# Antibody Fv variants against a Terriglobus DUF2203 domain-containing protein

Target, the DUF2203 domain-containing protein from Terriglobus: MRTFTLPEAHTLLPVLDSLLQRAQAAATVATTRENALRGLSQAIFLSGGLRVDLPEVARIKAEHAAAISEAKDTLEEISSIGVEVHDLAAGLLEFPFQLEDEIVMLCWLQGDKNITQWHKAEAGWDERQPLDDRFTRGDRPQ

Starting Fv, with heavy (HC) and light (LC) chains each numbered sequentially: VH: QVQLVQSGAEVKKPGASVKVSCKAFGYTFTDYLSHWVRQAPGQGLEWVGWILARSGDTNYAQKFQGRVTMTRDTSISTAYMELSRLRSDDTAVYYCARSEIIRQAFDIWGQGTMVTVSS VL: DIQMTQSPSSVSASVGDRVTIACRASESIDDLLNWYQQRPGKAPQLLIYAASKLQSGVPSRFSGSGSGTDFTLTINSLQPEDFATYYCQQTYGNEQTFGGGTKLEIK

Backbone model:
């Protein structure tokens, strides 16, 4: 598992914020297009066979597929850096960190200037604790 | 060999735009950030911004926000910087440089592109 | 926005001298500081990254130290090729910034 020092994680925040915004925007488009397709299906049913605008449906389906693919590719890019997305919509990221003999998670909320919290790997987000002196001591482990 | 090769010198009038290219050789272009740095004659270095080659995402210095656009073409391993509404104080050498995403040290630089803005 | 203050702005020295160049950040940047050398008419070249780590191919007479806000570049036993301008750079903030530069001239 890739682990980060605190300075390494801080350096990444502008890159991760940019990727998060891209993934969030793509997810919004996907939802919008999904809702549009659901509305069209309902309108066809209620009209008893209203003639469907096939080019428009095809366009909406293509935009939906492209948005899904964009979101997936962007989330994969974040994961390939070694960062975990805890909640895409809320912009919650976790960075594996080597704390002595244990890997823990540094926790960042999109919009925060710095990483200020952590939790044990087996714990959940609600069990975050403030950073303490142990997190500023170490060089990157081998 | 790893290198960055930039487009040639440009002379522009105030109000115009300029687009500088930076072609990467000898490394996997999509694994790195491409940065742009400028240097006015006799002056120091000024960071303009970066582009993440894989995604196309960008981060610009506030000074250039709204006037700079960075793009790339991954099929030819080339980064671009476009600066619009040029002023005489945009006269500078414009460098591209790469860095790793995590380690943001600029270990390879292009040769520089002189952009002259004059009436 | 993190400002980088470099001193001195210029220094005169002889071949064989030891020179120290200082760089101060307006707020803590941990060890996210790089040093570059720029010879006249050339692109900058990376010397030091992470405040103290020597880039591959850079002679061992160059060294860096510091963390937080105060950093130094030291050149032991100057050589003719070391007469150049030196820049520090922080990469901690959302905007990256360079120091104003230190011109090292032959005495």
């Amino acid at each position: 598992m890739r682990t980060f020092t605190l300075p390494e994680a801080h350096t990444l925040l502008p890159v991760l914020d940019s990727l998060l915004q891209r993934a969030q925007a793509a997810a919004t488009v996907a939802t919008t297009r999904e809702n549009a397709l659901r509305g069209l299906s309902q309108a066809i049913f209620l009209s008893g066979g209203l003639r469907v605008d096939l080019p428009e449906v095809a366009r909406i389906k293509a935009e939906h597929a492209a948005a899904i693919s964009e979101a997936k590719d962007t989330l994969e890019e974040i994961s390939s850096i070694g960062v975990e997305v805890h909640d895409l919509a809320a912009g919650l990221l976790e960075f594996p960190f080597q704390l002595e003999d244990e890997i823990v998670m540094l926790c960042w909320l999109q919009g925060d200037k710095n990483i200020t919290q952590w939790h044990k790997a087996e714990a959940g987000w609600d069990e975050r604790q403030p950073l303490d002196d142990r997190f500023t001591r170490g060089d990157r482990p081998q | 060999q790893v290198q960055l090769v930039q487009s040639g010198a440009e002379v522009k009038k105030p109000g115009a735009s300029v687009k500088v290219s930076c072609k990467a050789f000898g490394y996997t272009f999509t694994d790195y950030l491409s940065h742009w740095v400028r240097q006015a004659p006799g002056q120091g270095l000024e960071w303009v911004g970066w582009i993440l080659a894989r995604s196309g995402d960008t981060n610009y210095a506030q000074k250039f926000q709204g006037r700079v656009t960075m793009t790339r073409d991954t099929s030819i391993s080339t980064a671009y910087m476009e600066l619009s509404r040029l002023r005489s104080d945009d006269t500078a050498v414009y460098y591209c440089a790469r860095s790793e995403i995590i380690r943001q040290a600029f270990d390879i630089w292009g040769q520089g592109t002189m952009v002259t803005v004059s009436s | 926005d993190i400002q980088m203050t470099q001193s001195p702005s210029s220094v005169s020295a002889s071949v064989g001298d030891r020179v120290t160049i200082a760089c101060r950040a307006s707020e803590s940047i941990d060890d996210l500081l790089n040093w570059y050398q720029q010879r006249p008419g050339k692109a900058p070249q990376l010397l030091i990254y992470a405040a103290s780590k020597l880039q591959s191919g850079v002679p061992s007479r160059f060294s860096g130290s510091g963390s937080g806000t105060d950093f130094t570049l030291t050149i032991n036993s100057l050589q003719p090729e070391d007469f150049a301008t030196y820049y520090c750079q922080q990469t901690y903030g959302n905007e990256q910034t360079f120091g104003g530069g230190t011109k090292l001239e032959i005495k």

All structures and binding changes here are computed predictions, not measurements.

## Round 1: LC p.Leu32Ile

Problem: LC Leu32, in CDR-L1, rests against target Pro7. What happens when isoleucine replaces it?

Solution: Predicted affinity increases, and this variant becomes the reference, the design that later swaps build on. Ile32 touches both Pro7 and target Thr11. HC Ile101 gains target Leu12 and LC Asn94 gains target Pro14, while HC Gln104 loses Thr11. The benefit may come from this wider repacking more than from isoleucine itself.

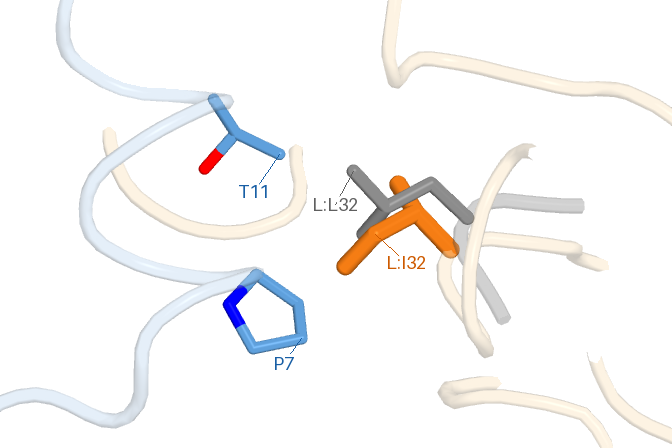
LC p.Leu32Ile beside target Pro7 and Thr11, with the old side chain gray, the new one orange and target residues blue. In every panel, a dashed line is a polar contact in that particular model; a bond that most other predictions lack is treated as absent in the text.

## Round 2: HC p.Arg103Glu

Problem: HC Arg103, in CDR-H3, forms a salt bridge with target Glu8 and a backbone hydrogen bond to target Thr11. What does reversing its charge do?

Solution: The swap is predicted to impair binding, so the reference stands. Glu103 has no stable target contact, and HC Ile101 leaves target Leu12. Trading attraction to Glu8 for a like charge probably explains the loss.

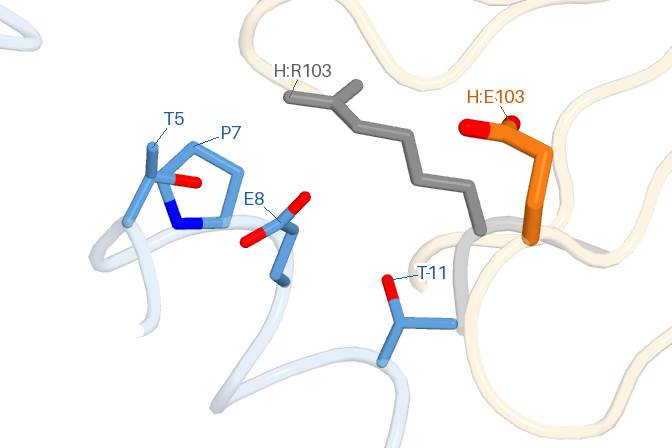
HC p.Arg103Glu with target Thr5, Pro7, Glu8 and Thr11.

## Round 3: HC p.Ile102Tyr + HC p.Arg103Ala

Problem: In CDR-H3, HC Ile102 nestles against target Phe4, Glu8 and Leu12, while HC Arg103 bonds to target Glu8 and Thr11. How do tyrosine and alanine fare here?

Solution: The predicted loss is large, and neither swap is kept. The model cannot place this variant reliably, so its contacts are unknown. Crowding by the aromatic ring, removal of the salt bridge, or both could be responsible.

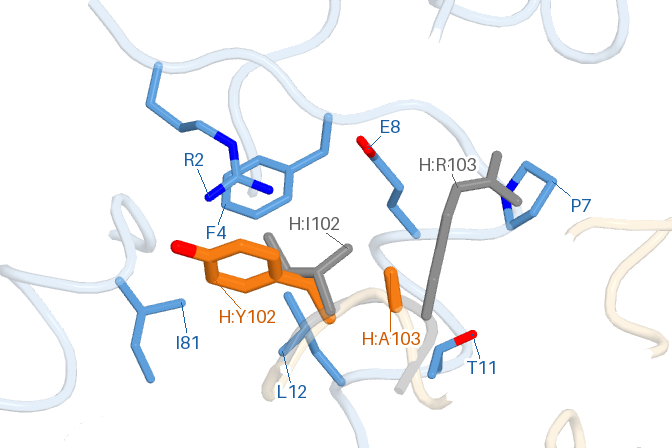
HC p.Ile102Tyr + HC p.Arg103Ala among target residues including Phe4, Glu8, Thr11 and Leu12.

## Round 4: LC p.Asp30Glu + LC p.Tyr92Arg

Problem: LC Asp30 in CDR-L1 touches target Pro7, and LC Tyr92 in CDR-L3 lies against target His10. What follows from a longer acid and an arginine?

Solution: Predicted affinity increases sharply, making this the reference. Glu30 keeps Pro7 and hydrogen-bonds to His10. Arg92 also lies against His10, and hydrogen-bonds to target Asn114 and the backbone of target Lys113. HC Gln104 regains target Thr11, while the contacts gained in round 1 disappear. Long polar side chains plausibly suit these partners, though neither swap can be credited alone.

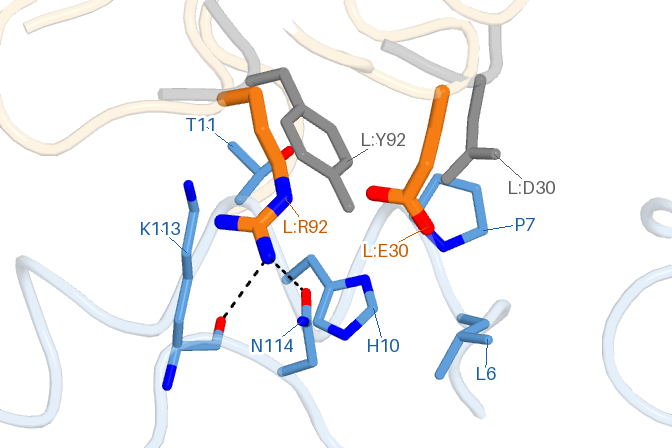
LC p.Asp30Glu + LC p.Tyr92Arg with target residues including Pro7, His10, Lys113 and Asn114.

## Round 5: LC p.Ile32Thr

Problem: LC Ile32 now touches target Pro7. Does a smaller, more polar threonine make a difference?

Solution: Predicted affinity is about the same, and the reference keeps isoleucine. Thr32 still meets Pro7, and HC Leu52 picks up target Glu77. Threonine branches as isoleucine does, which may be enough to preserve the fit.

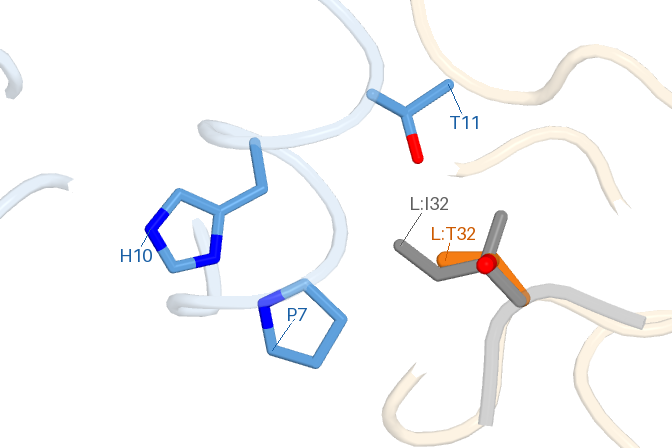
LC p.Ile32Thr near target Pro7, His10 and Thr11.

## Round 6: HC p.Trp50Val

Problem: HC Trp50, in CDR-H2, covers target Pro14 and Val15. What is the effect of valine, also hydrophobic but smaller?

Solution: Predicted affinity decreases steeply, so tryptophan stays. Val50 makes no lasting contact with the target, and HC Asp57 loses its hydrogen bond to target Ser18. Valine is probably too short to reach the nonpolar helix surface that the broad ring covers.

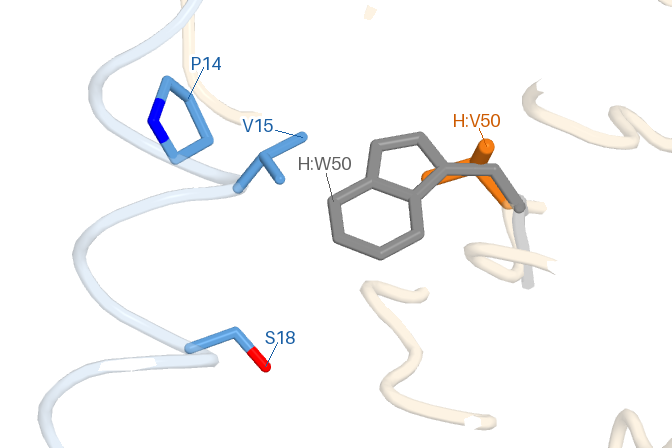
HC p.Trp50Val with target Pro14, Val15 and Ser18.

## Round 7: HC p.Leu33Tyr

Problem: HC Leu33, in CDR-H1, sits against target Val15. How does tyrosine compare?

Solution: It brings a large predicted loss and is dropped. Tyr33 still touches Val15, but HC Leu52 loses target Leu19. Target Thr11 exchanges HC Gln104 for contact with LC Ile32 and a backbone hydrogen bond from HC Ile102. The ring may displace neighboring loops, although these shifts do not clearly explain so large an effect.

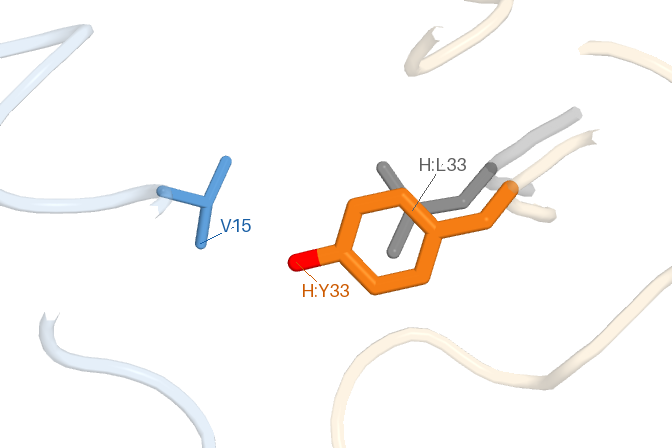
HC p.Leu33Tyr beside target Val15.

## Round 8: HC p.Leu52Arg + LC p.Asp31Glu

Problem: HC Leu52 in CDR-H2 meets target Leu19, and LC Asp31 in CDR-L1 meets target Pro7. What do arginine and glutamate do in their places?

Solution: Together they are predicted to impair binding severely, and the reference is unchanged. Arg52 gives up Leu19 for a salt bridge with target Glu77. Glu31 leaves Pro7 and lies near the like-charged target Asp139. Lost packing, repulsion or both may outweigh the new bridge.

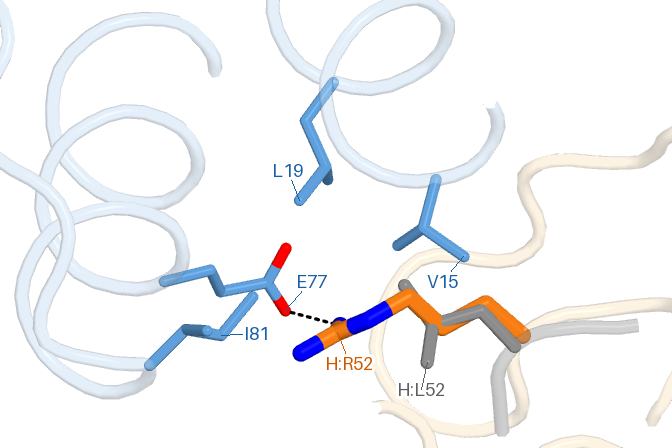
HC p.Leu52Arg with target Val15, Leu19, Glu77 and Ile81.

## Round 9: LC p.Asp31Asn + LC p.Ile32Leu

Problem: LC Asp31 and Ile32 both contact target Pro7. What if the first becomes a neutral amide and the second returns to leucine?

Solution: The pair gives a predicted gain and enters the reference. Both residues keep Pro7, and Leu32 reaches target Thr11, where HC Gln104 no longer packs. LC Thr91 adds a backbone hydrogen bond to Thr11, and HC Ile101 meets target Ile81. Removing a charge or repacking around Thr11 may help, but the swaps cannot be separated. Since round 1 favors isoleucine, leucine is not generally preferable.

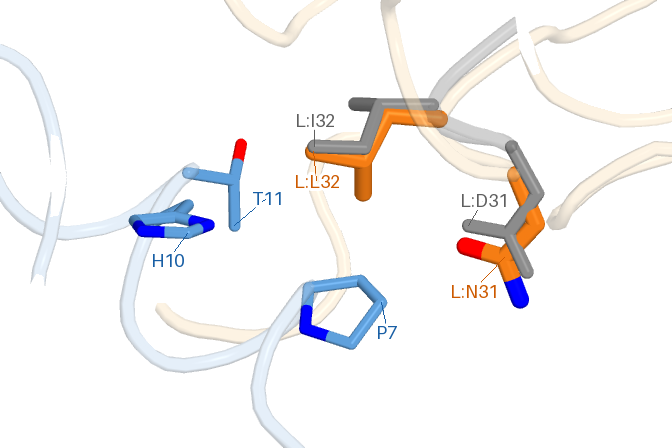
LC p.Asp31Asn + LC p.Ile32Leu with target Pro7, His10 and Thr11.

## Round 10: LC p.Thr91Ala

Problem: LC Thr91, in CDR-L3, hydrogen-bonds through its backbone to target Thr11. What does trimming it to alanine do?

Solution: Predicted binding holds roughly steady, and threonine is retained. Ala91 makes the same bond, though HC Ile101 loses target Ile81. A main-chain bond presumably asks little of the side chain.

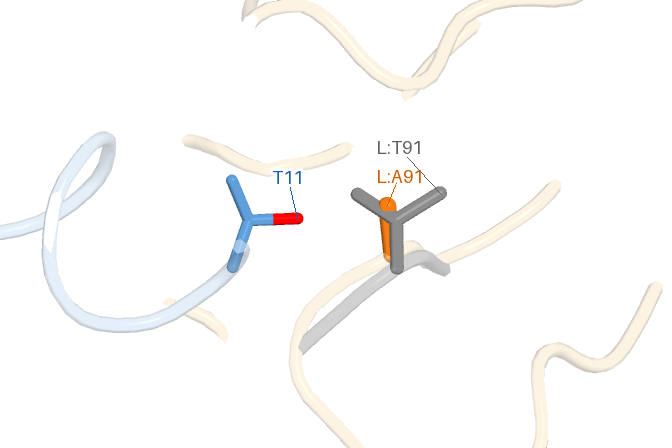
LC p.Thr91Ala beside target Thr11.

## Round 11: HC p.Asp57Tyr

Problem: HC Asp57, in CDR-H2, hydrogen-bonds to target Ser18 and forms a salt bridge with target Arg22. How does an aromatic residue do here?

Solution: Predicted affinity decreases, so aspartate remains. Tyr57 leans on Ser18 and Arg22 but bonds to neither. Packing alone apparently cannot replace the carboxylate's polar interactions.

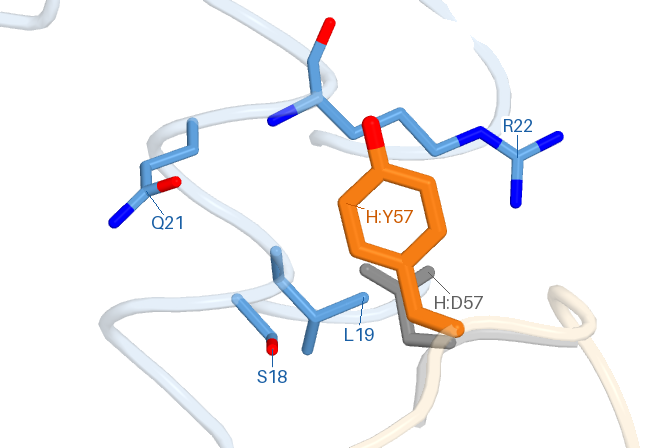
HC p.Asp57Tyr with target Ser18, Leu19, Gln21 and Arg22.

## Round 12: HC p.Ile101Phe + LC p.Glu30Trp

Problem: HC Ile101 in CDR-H3 touches target Ile81, while LC Glu30 touches target Pro7 and hydrogen-bonds to target His10. What happens with aromatic rings at both positions?

Solution: A large predicted loss follows, and the pair is set aside. No dependable bound structure emerges. Phenylalanine may crowd the target's helices, and tryptophan lacks the carboxylate that suits His10, but either explanation is tentative.

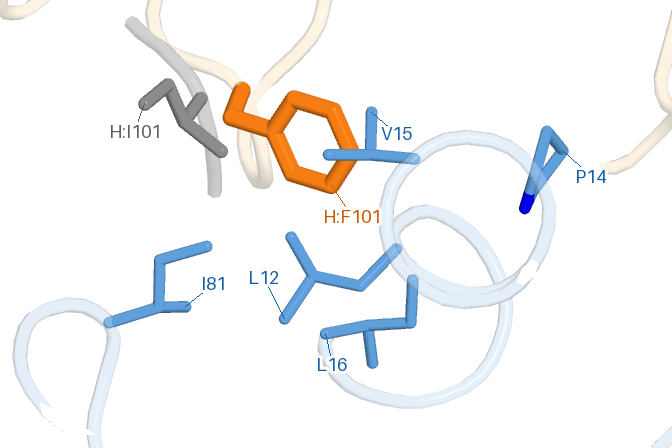
HC p.Ile101Phe, laid onto the reference's pose, with target residues including Leu12, Val15 and Ile81.

## Round 13: LC p.Thr91Gln

Problem: LC Thr91 holds target Thr11 through a backbone hydrogen bond. Does the longer glutamine change anything?

Solution: There is no clear predicted gain or loss, and the reference stands. Gln91 keeps that bond and adds a side-chain hydrogen bond to Thr11, while HC Ile102 loses target Ile81. The new bond may merely replace one with water, or be offset by the lost packing.

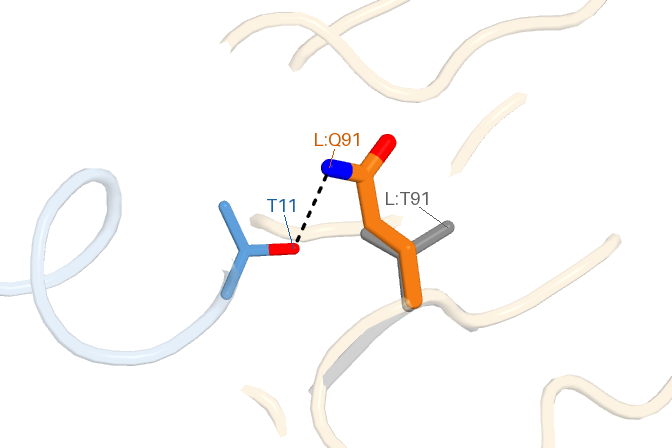
LC p.Thr91Gln beside target Thr11.

## Round 14: LC p.Asn31Thr

Problem: LC Asn31 lies against target Pro7. How does threonine, another neutral polar residue, compare?

Solution: Predicted affinity is essentially unchanged, and asparagine stays. Thr31 only grazes Pro7, suggesting that close packing from this position matters little.

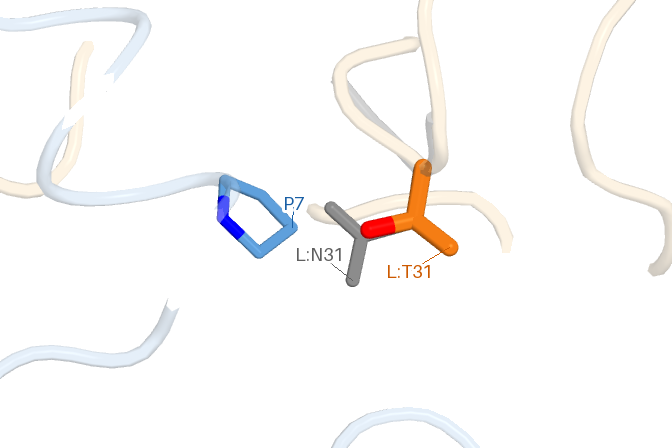
LC p.Asn31Thr beside target Pro7.

## The best design

The reference from round 9 ranks highest, with a confidently modelled interface and a large predicted gain over the start. It carries LC p.Asp30Glu + LC p.Asp31Asn + LC p.Tyr92Arg, with LC position 32 back at leucine.

Its sequence: VH: QVQLVQSGAEVKKPGASVKVSCKAFGYTFTDYLSHWVRQAPGQGLEWVGWILARSGDTNYAQKFQGRVTMTRDTSISTAYMELSRLRSDDTAVYYCARSEIIRQAFDIWGQGTMVTVSS VL: DIQMTQSPSSVSASVGDRVTIACRASESIENLLNWYQQRPGKAPQLLIYAASKLQSGVPSRFSGSGSGTDFTLTINSLQPEDFATYYCQQTRGNEQTFGGGTKLEIK

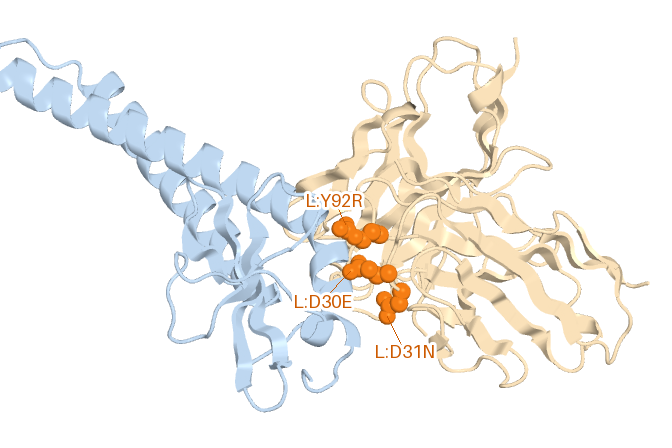
The whole final complex, with the target pale blue, the binder pale orange and side chains that differ from the start as orange spheres.

## What this target wants from a binder

On the heavy chain, the predictions favor hydrophobic cover for the target's helices: a broad ring at Trp50 over target Pro14 and Val15, and leucine at position 33 against Val15. Aliphatic HC Leu52, Ile101 and Ile102 appear to suit the surface around target Leu19, Ile81 and Leu12, though they are varied only in paired swaps. Complementary charges are favored too, with HC Asp57 facing target Arg22, and HC Arg103 preferred to an acid near target Glu8, although that salt bridge is not evident in the final model.

On the light chain, the predictions favor long polar side chains, Glu30 and Arg92 together, hydrogen-bonding to target His10, Lys113 and Asn114. A neutral polar residue suits LC position 31, while LC positions 32 and 91 tolerate several side chains.

The predictions argue against shrinking HC Trp50, putting aromatic rings at the aliphatic HC contacts, trading salt bridges for packing, and bringing acids close to target Glu8 or, less certainly, target Asp139.